# Substitutions in a nanobody against glutaredoxin-related protein 5

The target is mitochondrial glutaredoxin-related protein 5 from Acalyptratae.

Target sequence: MNRICQSLRHPRYQILATTAPQSLLTRFLAADAATGAAVDKATMDKLVRTNKVVVFMKGNPQAPRCGFSNAVVQIMRMHGVQYDAHDVLQNESLRQGVKDYTDWPTIPQVFINGEFVGGCDILLQMHQSGDLIEELKKAGIISELLKAEEAKQQDDKAK

Starting nanobody, numbered sequentially: EVQLVESGGGLVQAGESLRLSCAASGSISSRAVIGWYRQPPGKQREGVAAIFNDIGSFYAESVKGRFAISKANAKNTVYLQMNSLRPEDTAVYYCKVKSNTDEYWGQGTQVTVSS

Here is the predicted structure of the unmutated complex.
């Protein structure tokens, strides 16, 4: 039973790819299997759930490559949030995949508990209003800003 | 199940304005991105404007400053105000609602801008 599936999928595909310097037809077939299209919905579903907070950005948290991505990094730092960061400048398939996934055309894009919550402007507004603290709490994350406020209230009560 | 119905299309002269409406028949998730797309004659469908969370909006460069997207939550309706219309704005305009779990398209409304 399983021999037929293995034979049909493996030898022809690989043989065509290895006999010439990247024949155009073979490269398109291999690209479809590996790198040819925007990251699909099933892969995006997994990526946005690899951590409680997942950020798609230009650059990385140590070296953001645009002001909007840097603003998201600074907001997350202020809240003490651990997150997975994906640099879309290193992967055009990912850059297009996240835009297709949300229908939102700009980077950065922030996901909390697997749901899109916005880019830089919306995250900044949530930060300024205190709504980000509540959103993080719903995901089981206690913001460092909330911890600091609670510690101050305990000091006041001890007086 | 959400159904989307566009209206407000028509024939206008260059420089005039139109307002498109997209009425939804059911609740739209607060986590949904709502967008307007258009398909010019003989061309691929392209994004025009999008709104998220009533405050995040985006516009294609070709319509920036002329078009405005807005949402009336009480009416469950999204609008596209189109000012200073040009012949190249001629297209069928579509409303789309997208979230992680849902994707809905409207049927489209024709906009024709004559010189």
């Amino acid at each position: 039973m399983n021999r037929i599936c293995q034979s049909l999928r493996h030898p022809r595909y690989q043989i065509l790819a290895t006999t010439a310097p990247q024949s155009l037809l073979t490269r398109f077939l291999a690209a479809d299997a590996a790198t040819g299209a925007a990251v699909d919905k099933a892969t995006m579903d997994k990526l946005v759930r690899t951590n409680k907070v997942v950020v798609f950005m230009k650059g990385n948290p140590q070296a953001p490559r645009c002001g909007f991505s840097n603003a998201v990094v600074q907001i997350m730092r202020m809240h003490g949030v651990q997150y997975d960061a994906h640099d879309v400048l290193q992967n055009e398939s990912l850059r297009q995949g996240v835009k297709d996934y949300t229908d939102w055309p700009t980077i950065p894009q922030v996901f909390i508990n697997g749901e899109f919550v916005g880019g830089c402007d919306i995250l900044l507004q949530m930060h300024q209003s205190g709504d980000l603290i509540e959103e993080l709490k719903k995901a089981g994350i206690i913001s460092e800003l909330l911890k600091a406020e609670e510690a101050k209230q305990q000091d006041d009560k001890a007086k | 199940e959400v159904q989307l119905v566009e209206s407000g299309g028509g024939l206008v002269q260059a420089g005039e304005s139109l307002r498109l409406s997209c009425a939804a028949s059911g609740s739209i998730s607060s986590r949904a991105v709502i967008g307007w797309y258009r398909q010019p004659p003989g061309k691929q469908r392209e994004g025009v404007a999008a709104i998220f969370n009533d405050i995040g909006s985006f516009y294609a460069e070709s319509v920036k400053g002329r078009f405005a997207i807005s949402k009336a939550n009480a009416k469950n309706t999204v609008y596209l105000q189109m000012n200073s219309l040009r012949p190249e704005d001629t297209a069928v305009y579509y409303c789309k609602v997208k979230s992680n779990t849902d994707e809905y398209w409207g049927q489209g409304t024709q906009v024709t801008v004559s010189s």

All structures and binding effects described here are computed predictions, not measurements.

## F52L, D54G and N100V

The starting nanobody is the first parent. In its CDR2, F52 rests against target W104, F116, V117, G118 and I122, while D54 has no steady partner. In CDR3, N100 hydrogen-bonds to the backbone of target G114.

With F52L, D54G and N100V, predicted affinity falls sharply, and the parent stays. The mutant has no reliable pose. A smaller hydrophobic side chain, a looser loop and a lost hydrogen bond could each contribute, but their effects cannot be separated.

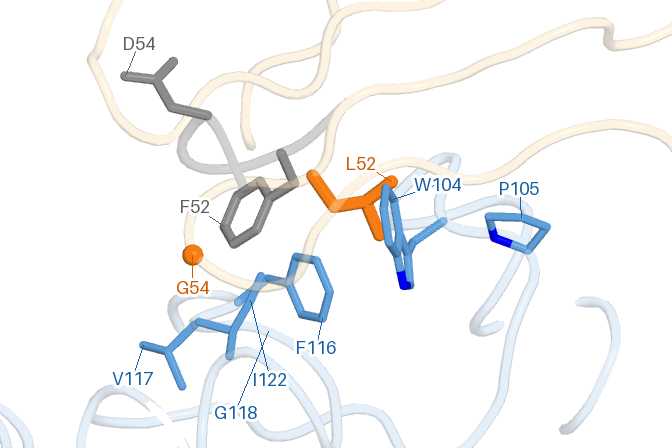
F52L and D54G overlaid on the parent's pose, with old side chains gray, new ones orange, and target residues including W104, F116 and I122 blue. In every panel, a dashed line is a polar contact in that particular model; the text follows the consensus of the predictions, so the two can differ.

## R31E

R31E reverses the charge of a CDR1 arginine that forms salt bridges with target E115 and E135.

The substitution is predicted to be strongly deleterious and is dropped. No convincing complex emerges, probably because glutamate turns attraction to these acidic residues into repulsion.

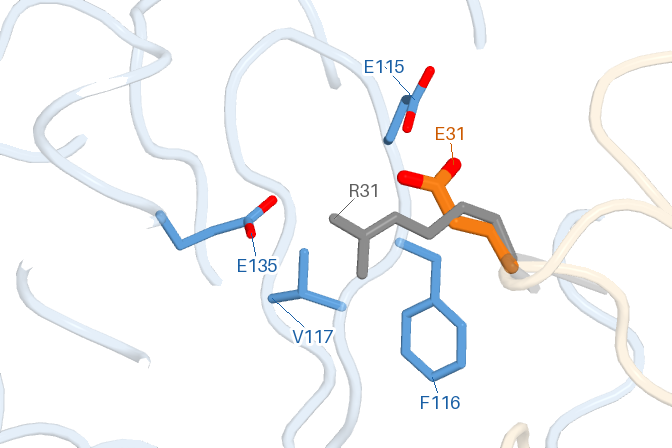
R31E overlaid on the parent's pose, with target E115, V117 and E135.

## R31A, A50Y and F52Y

R31A removes the same salt-bridging side chain. A50Y enlarges a residue lying against target W104, and F52Y adds a hydroxyl to the ring that meets target W104, F116 and their neighbors.

Together they are predicted to impair binding severely, and none is kept. The pose is uncertain. Besides the lost charge, a tyrosine may be too large for the space that alanine occupies.

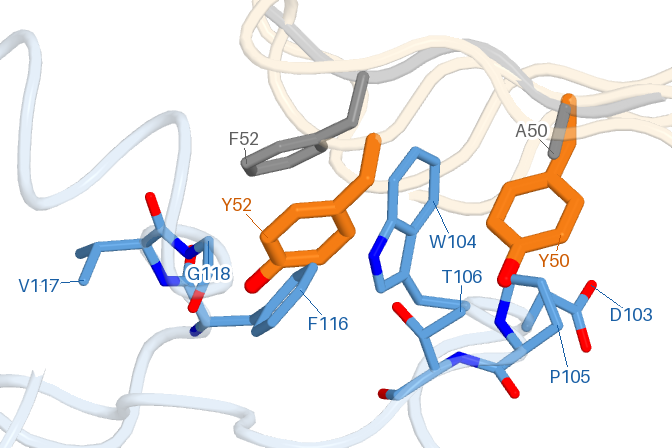
A50Y and F52Y on the parent's pose, with target D103, W104 and F116.

## R31K, N53D and G56D

R31K offers target E115 and E135 a different positive side chain. N53D and G56D place acids in CDR2, where N53 grazes target I122 and G56 lightly touches target W104 and I122.

Predicted affinity falls, so the parent stands. This mutant also lacks a dependable pose. Lysine may not reproduce arginine's reach, and carboxylates are costly to bury beside hydrophobic residues.

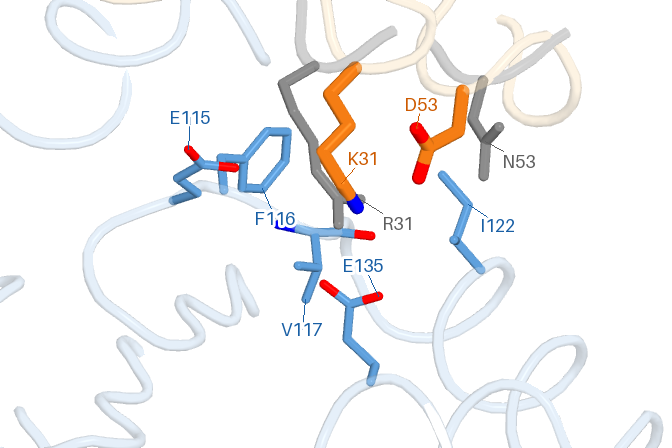
R31K and N53D on the parent's pose, with target E115, I122 and E135.

## V33L, N53P, F58M and N100Y

V33L lengthens a side chain nestled against target D103, W104 and F116, and F58M replaces a ring touching target P105 and T106. N53P alters the light contact with target I122, while N100Y replaces the partner of target G114.

The set is predicted to be highly damaging and is discarded. Without a trustworthy pose the cause is open, though leucine could crowd the interface and proline could distort CDR2.

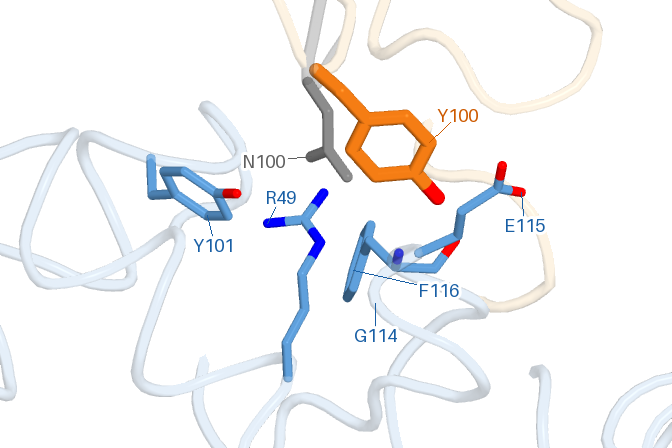
N100Y on the parent's pose, with target R49, Y101 and G114.

## R31L, N53S and K98M

R31L and K98M make two charged positions hydrophobic: R31 pairs with target E115 and E135, and K98 lies along target Y101 and D103. N53S shortens the residue near target I122.

Predicted affinity drops steeply, leaving the parent in place. The mutant cannot be placed with confidence. Removing positive charges that face an acidic surface is a plausible cause.

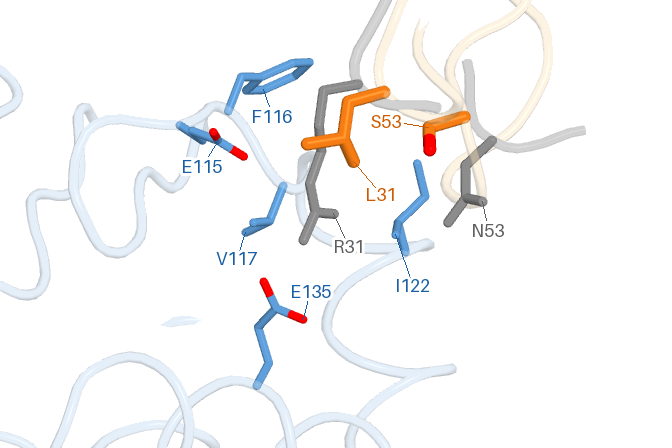
R31L and N53S on the parent's pose, with target E115, I122 and E135.

## G56V and N100V

G56V adds a side chain where glycine only brushes target W104 and I122. N100V replaces the asparagine bonded to the backbone of target G114.

The pair is predicted to improve binding, and this mutant becomes the parent. In a shifted pose, V56 packs against target W104, D121 and I122, and V100 against target Y101. Binder N53 now sits against target I122, while R31 gains contact with target V117 and loses its salt bridge to E115. Added nonpolar packing probably explains the gain, although neither valine can take the credit alone.

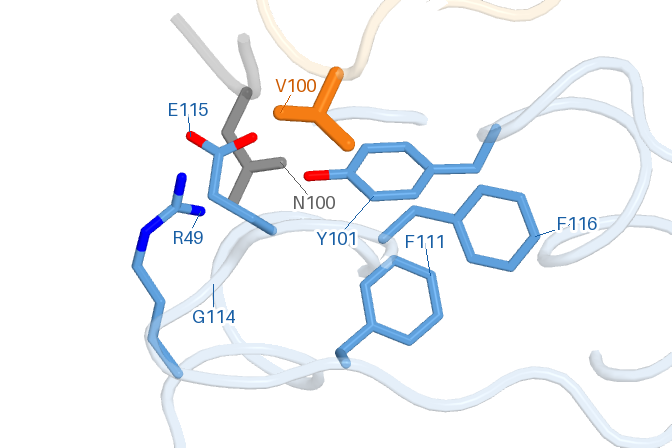
N100V with target Y101, F111 and G114.

## R31P, S57T and F58D

In this parent, R31 touches target V117 and pairs with E135, S57 skims target W104, and F58 leans on target P105.

Introducing R31P, S57T and F58D is predicted to be very deleterious, so they are dropped. No clear pose results. Proline removes the positive charge and constrains CDR1, while aspartate puts a charge by a nonpolar ring; either could be responsible.

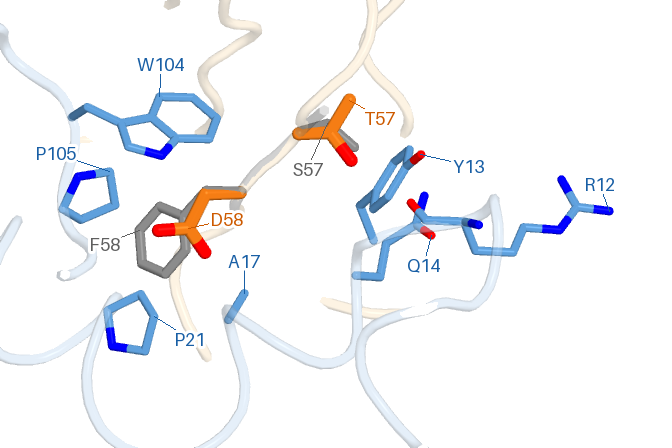
F58D and S57T on the parent's pose, with target residues including W104 and P105.

## R31I, F58Y and S99N

R31I puts a branched hydrocarbon in place of the partner of target E135. F58Y adds a hydroxyl to the ring on target P105, and S99N enlarges a residue just reaching target Y101.

Predicted affinity falls far below that of the parent, which is retained. The binding arrangement is unresolved. Loss of R31 is again a suspect, though the other substitutions may contribute.

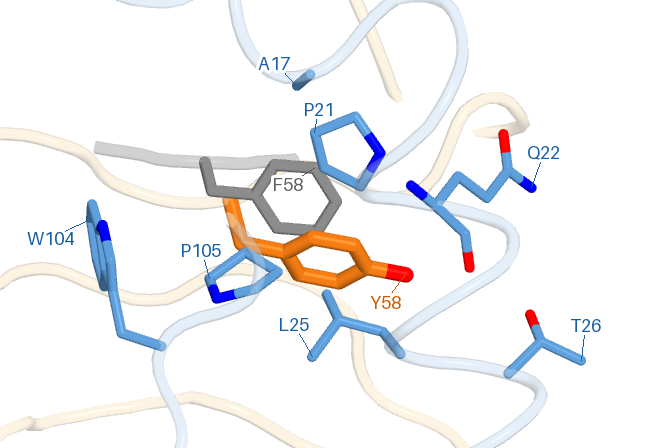
F58Y on the parent's pose, with target residues including P21, W104 and P105.

## T101R

T101R places a long, positive side chain at a CDR3 position with no steady target contact.

This substitution is predicted to be beneficial and joins the parent. The pose shifts, and binder R101 forms a salt bridge with target E115, the acid that R31 released earlier. It also approaches the positive target R49, but the attraction appears to outweigh that repulsion.

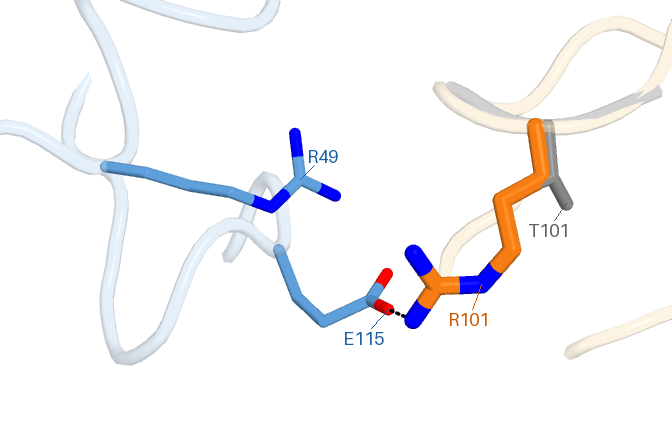
T101R with target R49 and E115.

## F52L, D54G and F58A

F52L and F58A shrink two aromatic residues. F52 spans target W104, F116, V117, G118 and I122, and F58 now meets target W104, P105 and T106. D54G removes an acid with no stable partner.

Predicted affinity rises, and all three are carried forward. In the adjusted pose, L52 keeps target W104 and F116, A58 keeps target W104 and P105, and G54 remains unengaged. The reduced contacts do not explain the gain, though smaller side chains may let the nanobody settle better.

This design contains all three substitutions of the first mutant, which suggests that their effect depends on the surrounding sequence.

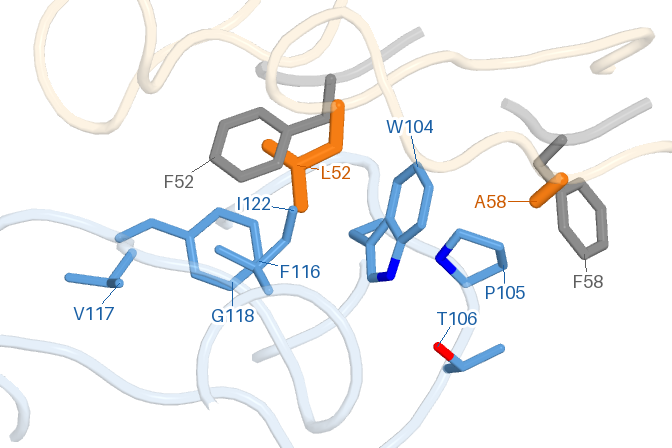
F52L and F58A with target W104, P105, F116 and I122.

## L52F and V100N

L52F and V100N restore two starting residues. In the parent, L52 contacts target W104 and F116, and V100 contacts target Y101.

The reversal is predicted to impair binding greatly and is not adopted. As the pose moves, F52 regains target V117, G118 and I122, and N100 recovers its hydrogen bond to target G114. These contacts do not account for the loss. The leucine, the valine or both may support a better overall fit.

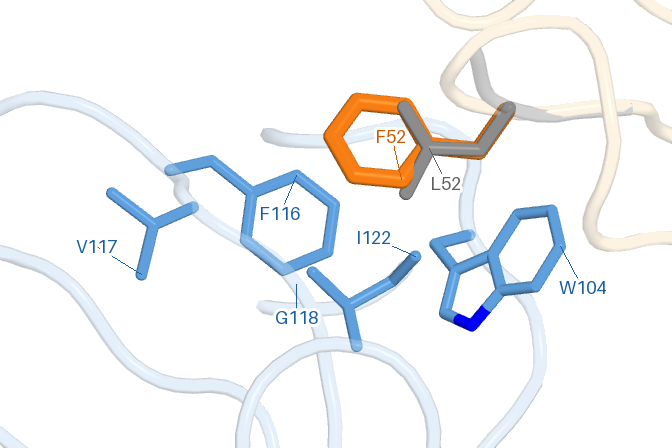
L52F with target W104, F116, V117, G118 and I122, the parent overlaid on the mutant's pose.

## S99G

S99G removes a CDR3 side chain that makes only glancing contact with target Y101.

The change is predicted to be damaging, so serine stays. The pose shifts, but glycine keeps the same faint contact, leaving no direct explanation. Extra flexibility may make the loop costlier to hold in its bound shape.

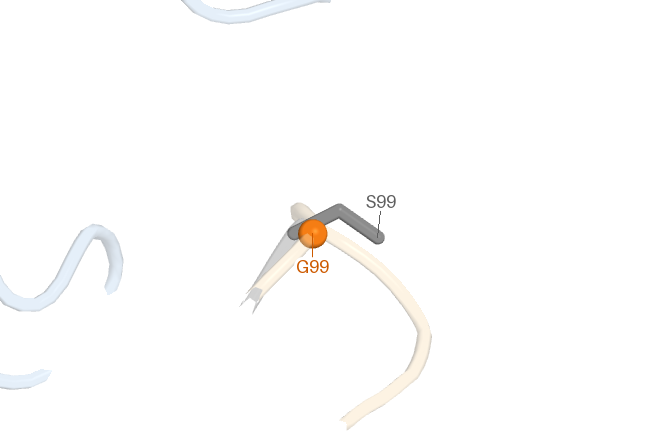
S99G, with no target residue near enough to be drawn.

## G54R, I55G, S57T and S99T

G54R adds a large side chain at an unengaged position, and I55G removes one that grazes target Q125. S57T and S99T add methyl groups to residues lightly touching target W104 and Y101, respectively.

The combination is predicted to be advantageous and becomes the parent. R54 lies along target I122, Q125, M126 and D131, forming a salt bridge with D131. G55 has no steady contact, and both threonines remain peripheral. As the pose shifts, L52 gains packing against target I122 and N53 loses it. Arginine, with its long stem and charged tip, is the likeliest contributor, but it is not tested alone.

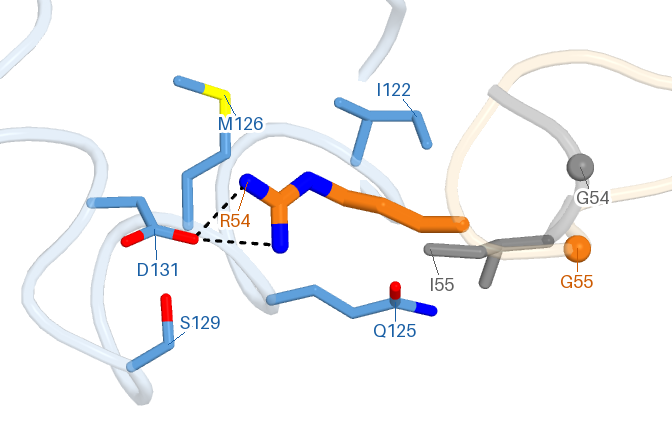
G54R and I55G with target I122, Q125, M126 and D131, the earlier binder overlaid on the mutant's pose.

## V33H, A58R, K98H and V100Y

V33H and A58R put larger, polar groups where V33 meets target D103, W104 and F116 and A58 meets target W104 and P105. K98H replaces a lysine against target D103. V100Y enlarges a residue that rests on target Y101 and makes a backbone hydrogen bond to target K41.

Predicted affinity falls heavily, and the mutant is set aside. It has no credible pose. Crowding around target W104 and weaker positive charge near D103 are possible reasons.

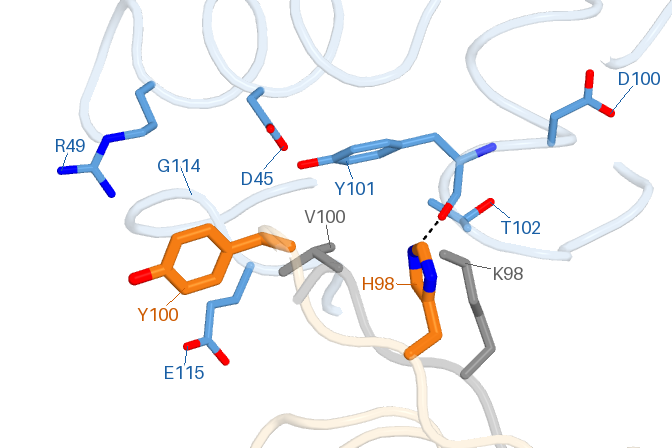
V100Y and K98H with target R49, D100, Y101 and G114.

## The resulting design

The best design carries F52L, D54R, I55G, G56V, S57T, F58A, S99T, N100V and T101R. Its predicted affinity is far above that of the starting nanobody, and its interface is modelled with confidence.

Final sequence: EVQLVESGGGLVQAGESLRLSCAASGSISSRAVIGWYRQPPGKQREGVAAILNRGVTAYAESVKGRFAISKANAKNTVYLQMNSLRPEDTAVYYCKVKTVRDEYWGQGTQVTVSS

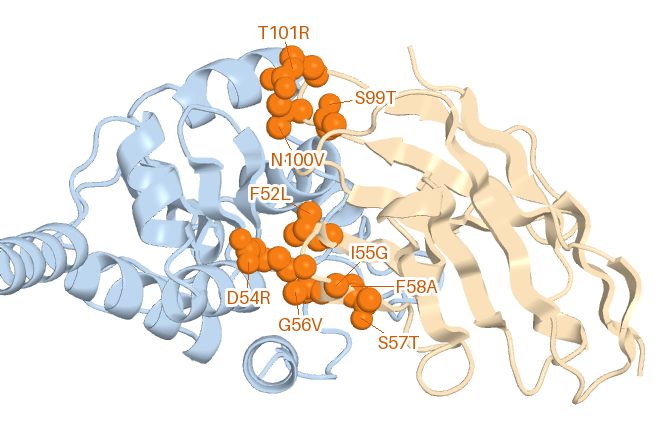
The whole final complex, with the target pale blue, the binder pale orange and side chains that differ from the start as orange spheres.

## What this target wants from a binder

The predictions favor compact hydrophobic side chains around target W104 and the nearby P105, F116 and I122, supplied by binder V33, A50, L52, V56 and A58. Binder V100 adds similar packing against target Y101.

Around this core, they favor positive side chains facing the target's acids: binder R31 with E135, R54 with D131, R101 with E115, and K96 with D103. Binder K98 also lies against target D103, and framework Y37 hydrogen-bonds to it, although Y37 and K96 are never varied.

The predictions argue against an acid at binder position 31 and glycine at 99, each tested alone. Evidence from combined substitutions also discourages other replacements of R31, replacing K98, and enlarging binder positions 33 or 50. Broader contact is not always favored: in the later background, L52 with V100 is predicted to bind far better than F52 with N100, even though phenylalanine touches more of the target.